# Tuning a minibinder against a mycobacterial acyl carrier protein

The target, an acyl carrier protein from Mycobacteriaceae: MTSFPAVSQAVLSILRDDLNVDVTRVTPDARLVDDVGMDSVAFAVGMVAIEERLGVSLSEEELLTCETVGELQAAIAAKSTDE

The starting design, a 70-residue minibinder: SAKTRRRARFFKGLFEEVARESIPQAERELAELRRAIAKARGEARRFAEELEIIWEEVIAQAKRERGINN

The predicted pose of the binder on its target:
Amino acid sequence: MTSFPAVSQAVLSILRDDLNVDVTRVTPDARLVDDVGMDSVAFAVGMVAIEERLGVSLSEEELLTCETVGELQAAIAAKSTDE
Amino acid sequence: SAKTRRRARFFKGLFEEVARESIPQAERELAELRRAIAKARGEARRFAEELEIIWEEVIAQAKRERGINN
């Protein structure tokens, strides 16, 4: 199994439980809109869920500029680890 | 809360663009929001419930505007 910058299981549970995403095939390269199918709802609920569950405060613009799952994971990790 | 209302206004603006472009798409996204409410907990649930009220109003407004234009 290729090792990538990991997404915590808490982030995966947000995708699965709060956003109703099938996480079994989610990869860092998966595009949030085109591949995962996130819409305005998913971005809105996800932003609040990330802040509530992980303590990470992404701005609306920071969240919406992430194109892939990997970019979202990196943004979360950077704020949760370094901040 | 004030933070929740500010965020709701931000996503209201994005949703207004969706509804202007396609009411059927806006209705599909509202249905998705309702599914998210059923699974959400805590503050995420309360935010989604606030959005539901707002997004229903956005769709109603878009329908009025389309009817006025025709």

The site centers on the target's helical stretch from Ser40 to Glu52. Its nonpolar side chains, including Val41, Phe43, Ala44, Met47 and Val48, are flanked by the acids Asp39, Glu51 and Glu52, with Glu60 and Leu64 nearby. The binder meets this surface with three helices.

Every structure, gain, loss and neutral effect here is computed, not measured. Each step mutates the baseline, meaning the best design so far.

## Step 1: K3G + F10N

Is the prediction for K3G + F10N a gain, a loss or no change?

Result: A large loss. In the binder's first helix, Lys3 forms a salt bridge with target Glu51, while Phe10 rests against target Glu60 and Leu64. The variant has no reliable pose. Losing the charge, losing the ring or loosening the helix with glycine could each contribute. The starting design remains the baseline.

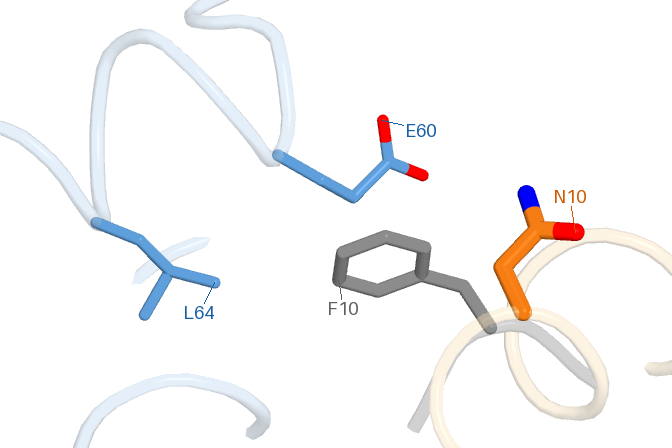
F10N near target Glu60 and Leu64, overlaid on the earlier pose, with the old side chain gray, the new one orange and target residues blue. These views use one predicted model apiece and draw its polar contacts as dashes; the text counts only contacts that most of the models share.

## Step 2: R35S

Is R35S neutral as far as predicted binding goes?

Result: Yes, roughly neutral. Arg35, in the binder's second helix, only grazes target Asn20, and serine makes no lasting contact. So marginal a touch appears dispensable. The baseline stands.

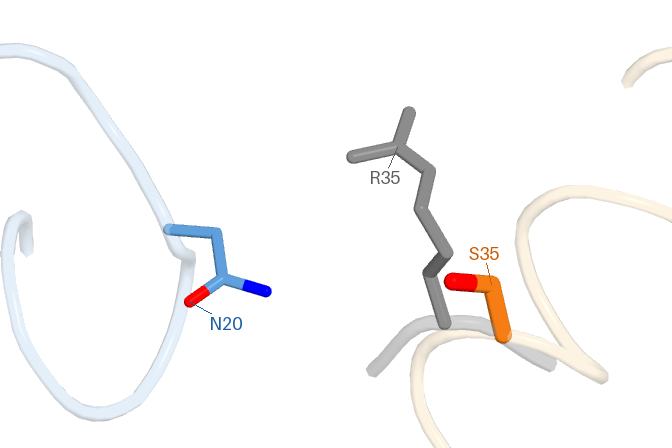
R35S beside target Asn20.

## Step 3: A48Y + I54A

Were the binder to carry A48Y + I54A, how would it fare against the baseline?

Result: Likely better. In the binder's third helix, Ala48 hardly reaches target Val45, whereas tyrosine lays its broad ring against target Val45 and Val48. Position 54 makes no steady contact before or after. Elsewhere, binder Leu33 and Lys39 lose their packing, and binder Arg41 no longer sits near the like-charged target Arg53, although binder Glu32 approaches target Asp39.

Covering the valines is a plausible source of the gain, but the mutations are not tested separately. Both enter the baseline.

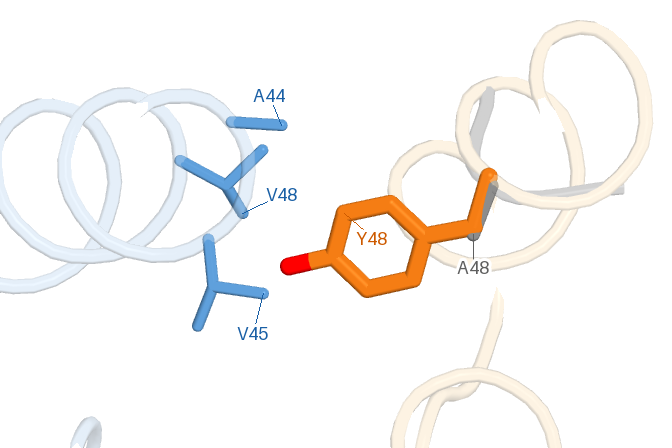
A48Y with target Ala44, Val45 and Val48, the old binder overlaid on the new pose.

## Step 4: Y48L + E50D + E57R

Should we expect a gain, a loss or no change from Y48L + E50D + E57R?

Result: A predicted loss. Leucine is hydrophobic, yet it fails to keep tyrosine's contacts with target Val45 and Val48, suggesting that reach and shape matter. Binder positions 50 and 57 stay off the target. Binder Ala44 gains contact with target Glu52, but binder Glu29 loses a hydrogen bond to target Ser40. We keep the baseline.

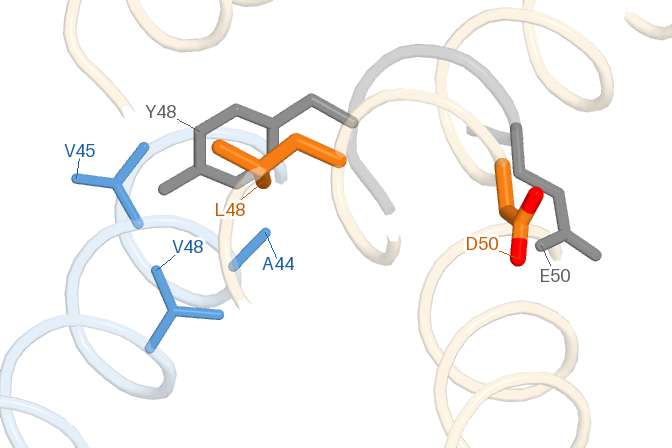
Y48L and E50D with target Ala44, Val45 and Val48.

## Step 5: R7K + F47N

Does R7K + F47N leave predicted binding unchanged?

Result: No, it is strongly detrimental. Binder Arg7 lies against target Met47, pairs with Glu51 and hydrogen-bonds to Ser57. Binder Phe47 covers target Ala44 and Val48. Lysine keeps the charge but lacks arginine's branched hydrogen-bonding tip, and asparagine is a poor cover for nonpolar surface. No dependable pose emerges, and either mutation could be responsible. Neither is kept.

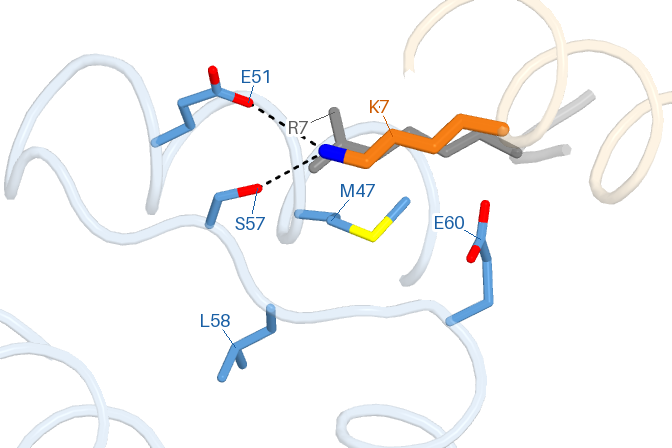
R7K with target Met47, Glu51, Ser57, Leu58 and Glu60.

## Step 6: E29H + E32T

How would a binder with E29H + E32T compare with the baseline?

Result: Likely far worse. Both glutamates, in the binder's second helix, sit near target Asp39, so removing them should ease repulsion. But Glu29 also hydrogen-bonds to target Ser40, including its backbone. His29 still touches Asp39 without making those bonds, while Thr32 preserves the contact with target Val41. The lost bonds may outweigh any electrostatic relief. The baseline is unchanged.

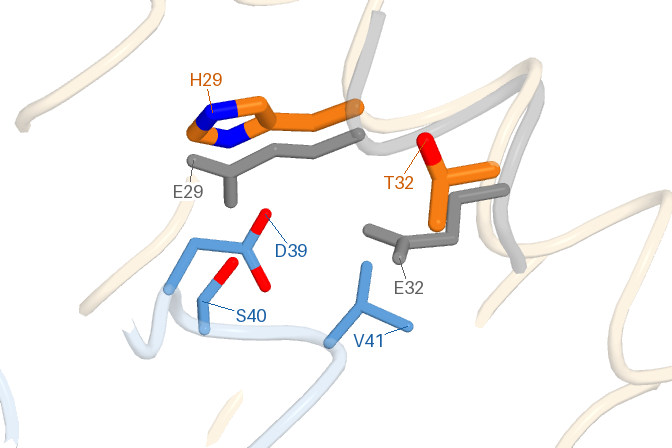
E29H and E32T with target Asp39, Ser40 and Val41.

## Step 7: R7Y

Gain, loss or no change in predicted binding from R7Y?

Result: A large loss. The variant cannot be placed on the target with confidence. Tyrosine offers packing surface and a hydroxyl, but it cannot replace the salt bridge to target Glu51, and its rigid ring may fit poorly by Met47 and Ser57. This lone mutation shows that binder position 7 is sensitive. Arg7 stays.

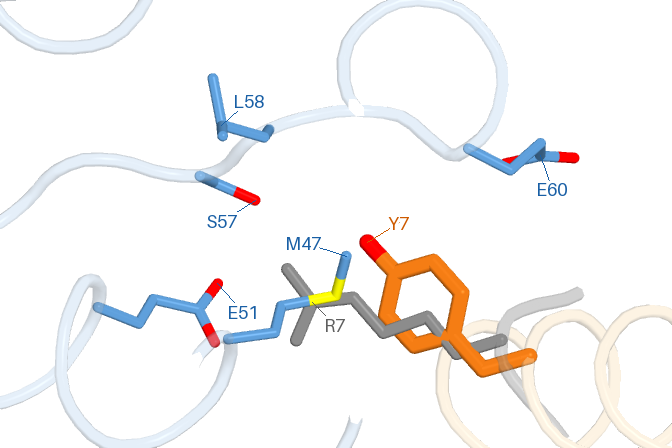
R7Y overlaid on the earlier pose, with target Met47, Glu51, Ser57, Leu58 and Glu60.

## Step 8: E32G

Is E32G expected to be neutral for binding?

Result: Yes, about neutral. Glycine removes the like charge near target Asp39 and most of the contact with Val41. These effects may cancel, or both may be small. Binder Glu32 thus looks expendable, which points toward E29H as the likelier problem in step 6. The baseline keeps Glu32.

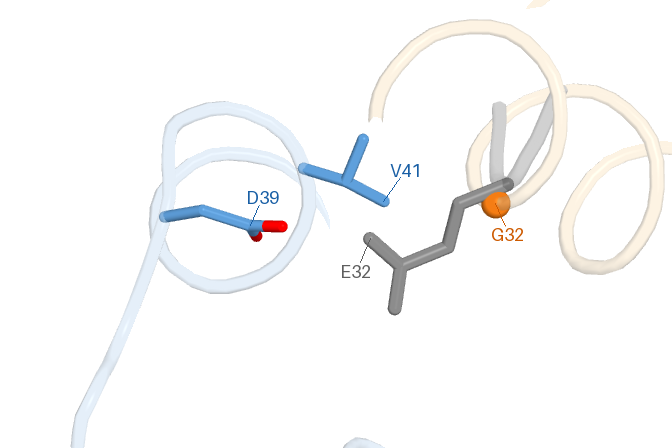
E32G beside target Asp39 and Val41.

## Step 9: F15L

With F15L, where would the binder stand relative to the baseline?

Result: Likely on par. At this first-helix position, phenylalanine and leucine both just brush target Ser40, so the ring seems to add little. Binder Glu32 also moves away from target Asp39, with no evident benefit. F15L is not adopted.

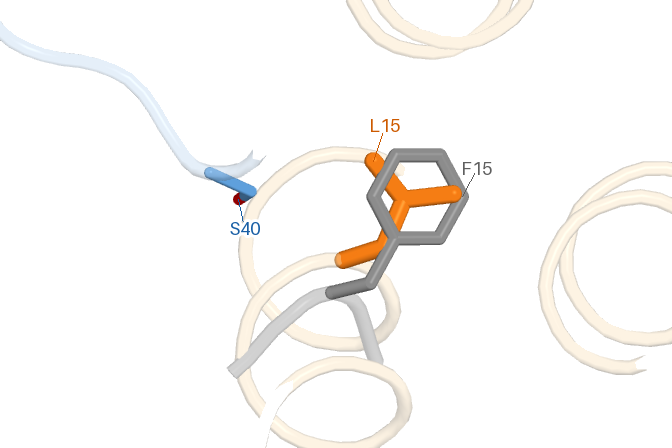
F15L beside target Ser40.

## Step 10: F11L

Does the prediction show a gain, a loss or no change for F11L?

Result: Essentially no change. Binder Phe11 sits against target Phe43, Ala44 and Met47. Leucine reaches the same residues, and binder Leu14 picks up contact with Phe43. This patch appears to accept a suitably shaped hydrophobic side chain, aromatic or not. The baseline retains Phe11.

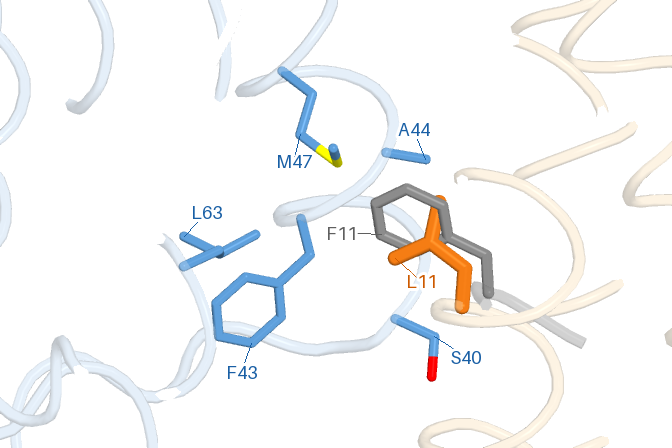
F11L with target Ser40, Phe43, Ala44, Met47 and Leu63.

## Step 11: R7K + E29A + Y48I

Is R7K + E29A + Y48I a neutral change for predicted binding?

Result: No, it is very detrimental. Each binder helix has a contact altered: Arg7 at target Glu51 and Ser57, Glu29 at target Ser40, and Tyr48 at target Val45 and Val48. Alanine has no hydrogen-bonding side chain, and isoleucine lacks tyrosine's reach. Without a credible pose or separate tests, we cannot apportion the loss. All are discarded.

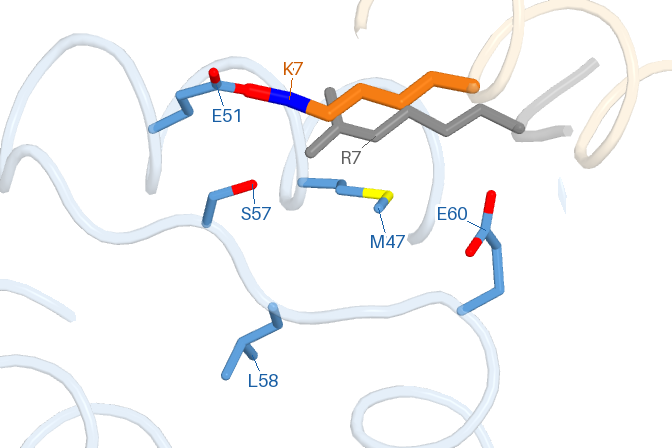
R7K with target Met47, Glu51, Ser57, Leu58 and Glu60.

## Step 12: F10H + E32I + Y48K

If the binder carried F10H + E32I + Y48K, how would it fare?

Result: Likely far worse than the baseline. No convincing pose is found. Lysine brings a charge to where binder Tyr48 covers the target's valines, and histidine puts a more polar ring by target Glu60 and Leu64. These seem likelier causes than E32I, since position 32 tolerates glycine, though none is isolated. The baseline holds.

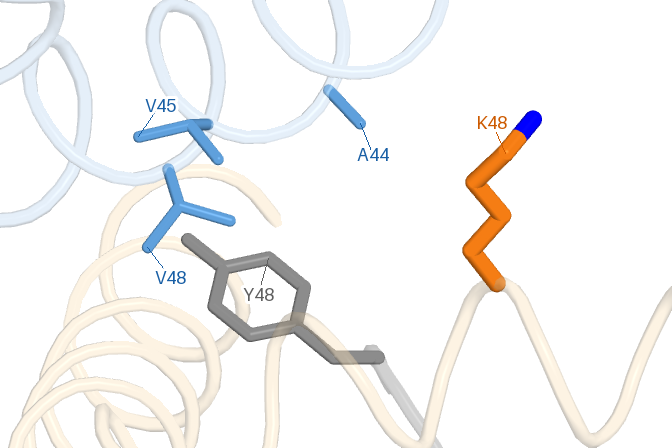
Y48K overlaid on the earlier pose, with target Ala44, Val45 and Val48.

## Step 13: T4N + R5E + F10V

Is a gain, a loss or no change predicted from T4N + R5E + F10V?

Result: A gain. Binder positions 4 and 5 have no steady target contact in either design. Val10 keeps the contact with target Glu60 but gives up Leu64. Meanwhile, binder Arg7 adds a salt bridge to Glu60, and binder Phe47 reaches target Met47.

A smaller, still nonpolar residue at position 10 may let the helix settle differently, but the other mutations could contribute too. All three join the baseline.

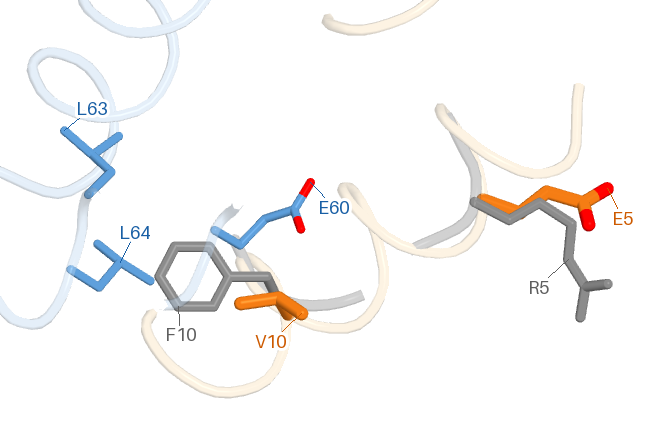
F10V and R5E with target Glu60, Leu63 and Leu64.

## Step 14: V18F + A44S

Is V18F + A44S predicted to be neutral for binding?

Result: No, it is detrimental. Binder Val18 skims target Ser40, whereas phenylalanine presses against Asp39. Binder Ala44 lightly touches target Val48 and Glu52, and serine hydrogen-bonds to Glu52. Binder Phe11 also gains contact with target Glu60.

These added contacts do not explain the loss, though shielding an aspartate from water with a nonpolar ring may be costly. Neither mutation is kept.

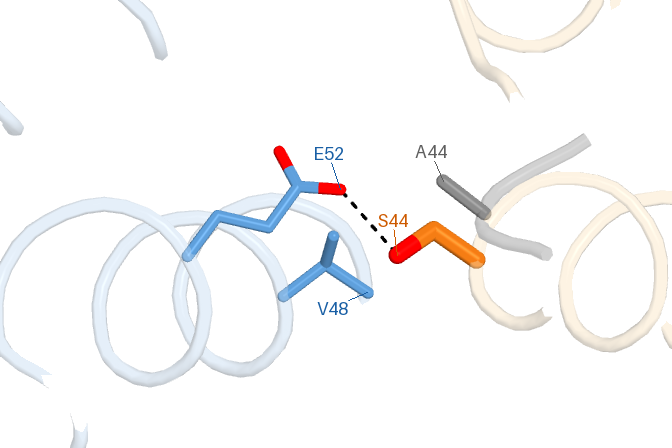
A44S with target Val48 and Glu52.

## Step 15: I53T

How would the binder do with I53T, relative to the baseline?

Result: Likely on par. Neither isoleucine nor threonine at this third-helix position steadily contacts the target, which is consistent with the added polarity making little difference. Ile53 stays.

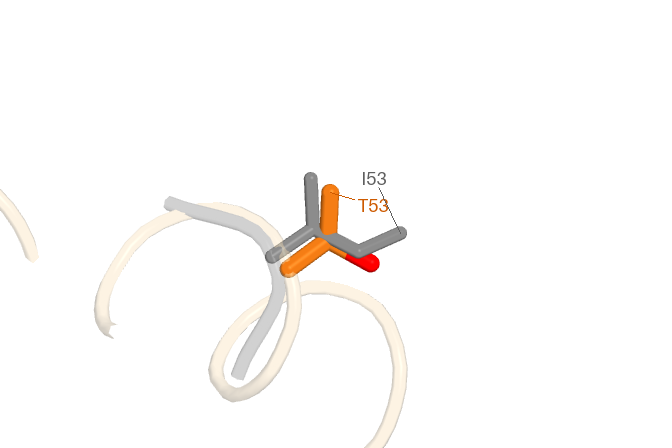
I53T, with no target residue close enough to be drawn.

## Step 16: F11I + E29F + L51Q

Gain, loss or no change expected from F11I + E29F + L51Q?

Result: A large predicted loss. The variant lacks a trustworthy pose. Phenylalanine cannot reproduce binder Glu29's hydrogen bonds to target Ser40. Isoleucine branches closer to the backbone than the tolerated leucine and may fit differently against target Phe43, Ala44 and Met47. Glutamine adds polarity where binder Leu51 grazes target Ala44. Any of these could matter, and the baseline stands.

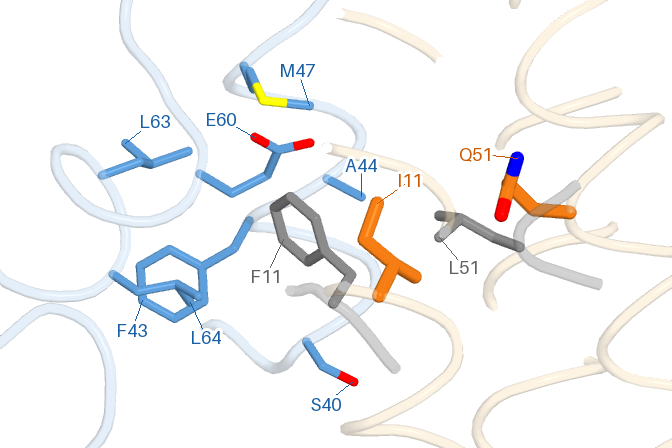
F11I and L51Q with target Ser40, Phe43, Ala44, Met47, Glu60, Leu63 and Leu64.

## Step 17: L14S

Is L14S neutral where predicted binding is concerned?

Result: No, it is detrimental. In this baseline, binder Leu14 rests against target Ser40, while serine makes only a glancing contact with target Leu64. Binder Phe11 gains contact with target Glu60, evidently without compensating. The small polar residue probably leaves this part of the interface underfilled. Leu14 is retained.

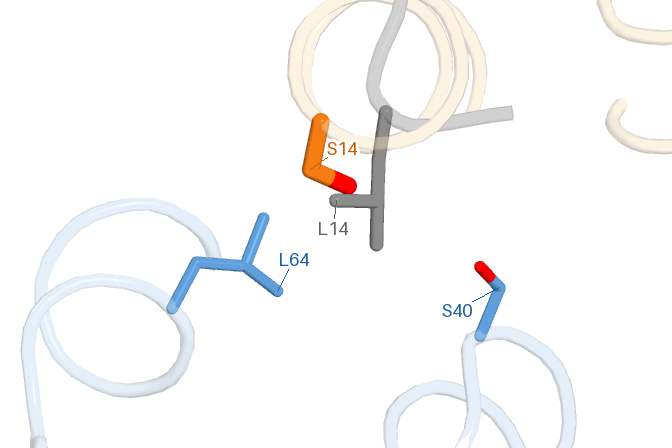
L14S with target Ser40 and Leu64.

## Step 18: W55L

Were the binder to carry W55L, how would it compare with the baseline?

Result: Likely better. Trp55, in the binder's third helix, lies against target Ser40 and Val41, whereas leucine has no steady target contact. Binder Phe15 now packs against Ser40 and binder Leu33 against Val41, suggesting that the bulky ring was keeping them away. Binder Glu29 loses a hydrogen bond to Ser40 but keeps the one to its backbone. W55L enters the baseline.

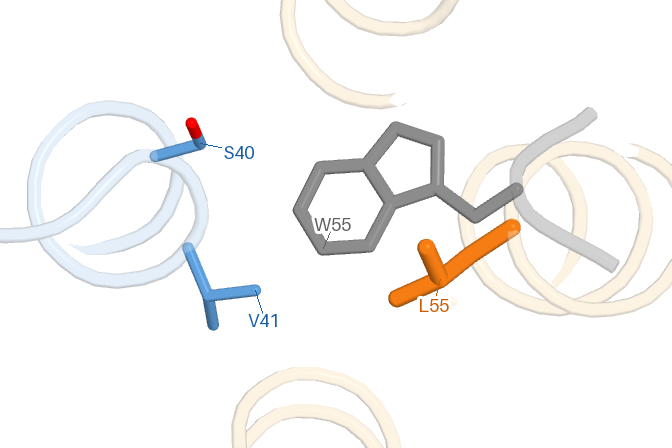
W55L with target Ser40 and Val41.

## Step 19: R7A + F11W

Does R7A + F11W give a predicted gain, a loss or no change?

Result: A loss. Tryptophan keeps binder Phe11's contacts and extends to target Glu60, Leu63 and Leu64, and binder Glu29 regains its hydrogen bond to target Ser40. Alanine, however, barely reaches Glu60, giving up Arg7's salt bridges to target Glu51 and Glu60, its hydrogen bond to Ser57 and its packing on Met47. That probably outweighs the extra coverage, though F11W is not tested alone. Neither is adopted.

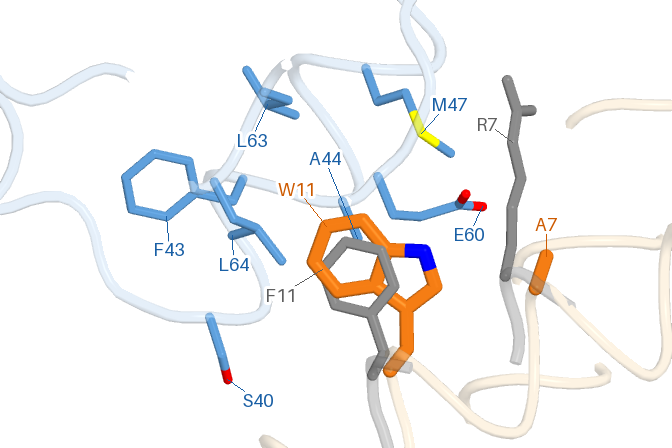
F11W and R7A with target Ser40, Phe43, Ala44, Met47, Glu60, Leu63 and Leu64.

## The resulting design

The best design comes from step 18 and carries T4N + R5E + F10V + A48Y + I54A + W55L. It is predicted to be far better than the start, with a confidently modelled interface.

Its sequence is: SAKNERRARVFKGLFEEVARESIPQAERELAELRRAIAKARGEARRFYEELEIALEEVIAQAKRERGINN

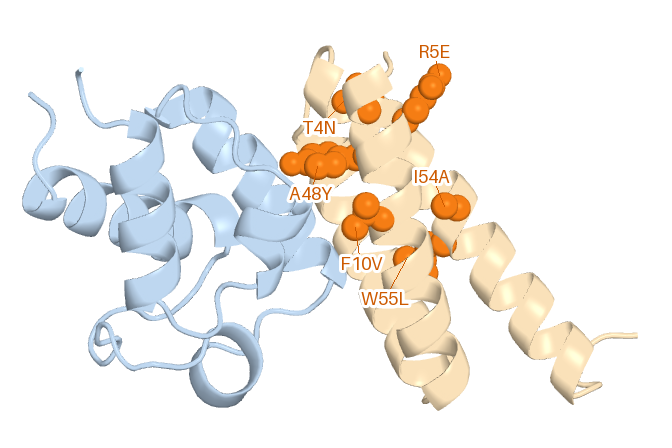
The whole final complex, with the target pale blue, the binder pale orange and side chains that differ from the start as orange spheres.

## What this target wants

The predictions favor arginine at binder position 7, where it bridges target Glu51 and Glu60, hydrogen-bonds to Ser57 and lies along Met47. They also favor glutamate at binder position 29, bonded to the backbone of target Ser40 despite nearby Asp39. Every variant replacing either residue fares worse, although only R7Y is tested alone.

Over the target's nonpolar surface, the predictions favor phenylalanine or leucine at binder position 11, against target Phe43, Ala44 and Met47, with leucine at binder position 14. The binder's Phe47 and Tyr48 extend this cover across target Met47, Val48 and Val45. Variants with small or strongly polar residues at binder positions 14 and 47, or with leucine, isoleucine or lysine at 48, do worse, mostly alongside other mutations.

More bulk is not always preferred. Leucine beats tryptophan at binder position 55, apparently letting Phe15 and Leu33 close in on target Ser40 and Val41. The best design also has valine at position 10, whereas variants with polar residues there fare badly. Binder positions 32, 35 and 53 look more forgiving. Overall, the predictions argue against trading the hydrogen bonds and salt bridges of binder Arg7 and Glu29 for extra contact or a tidier charge pattern.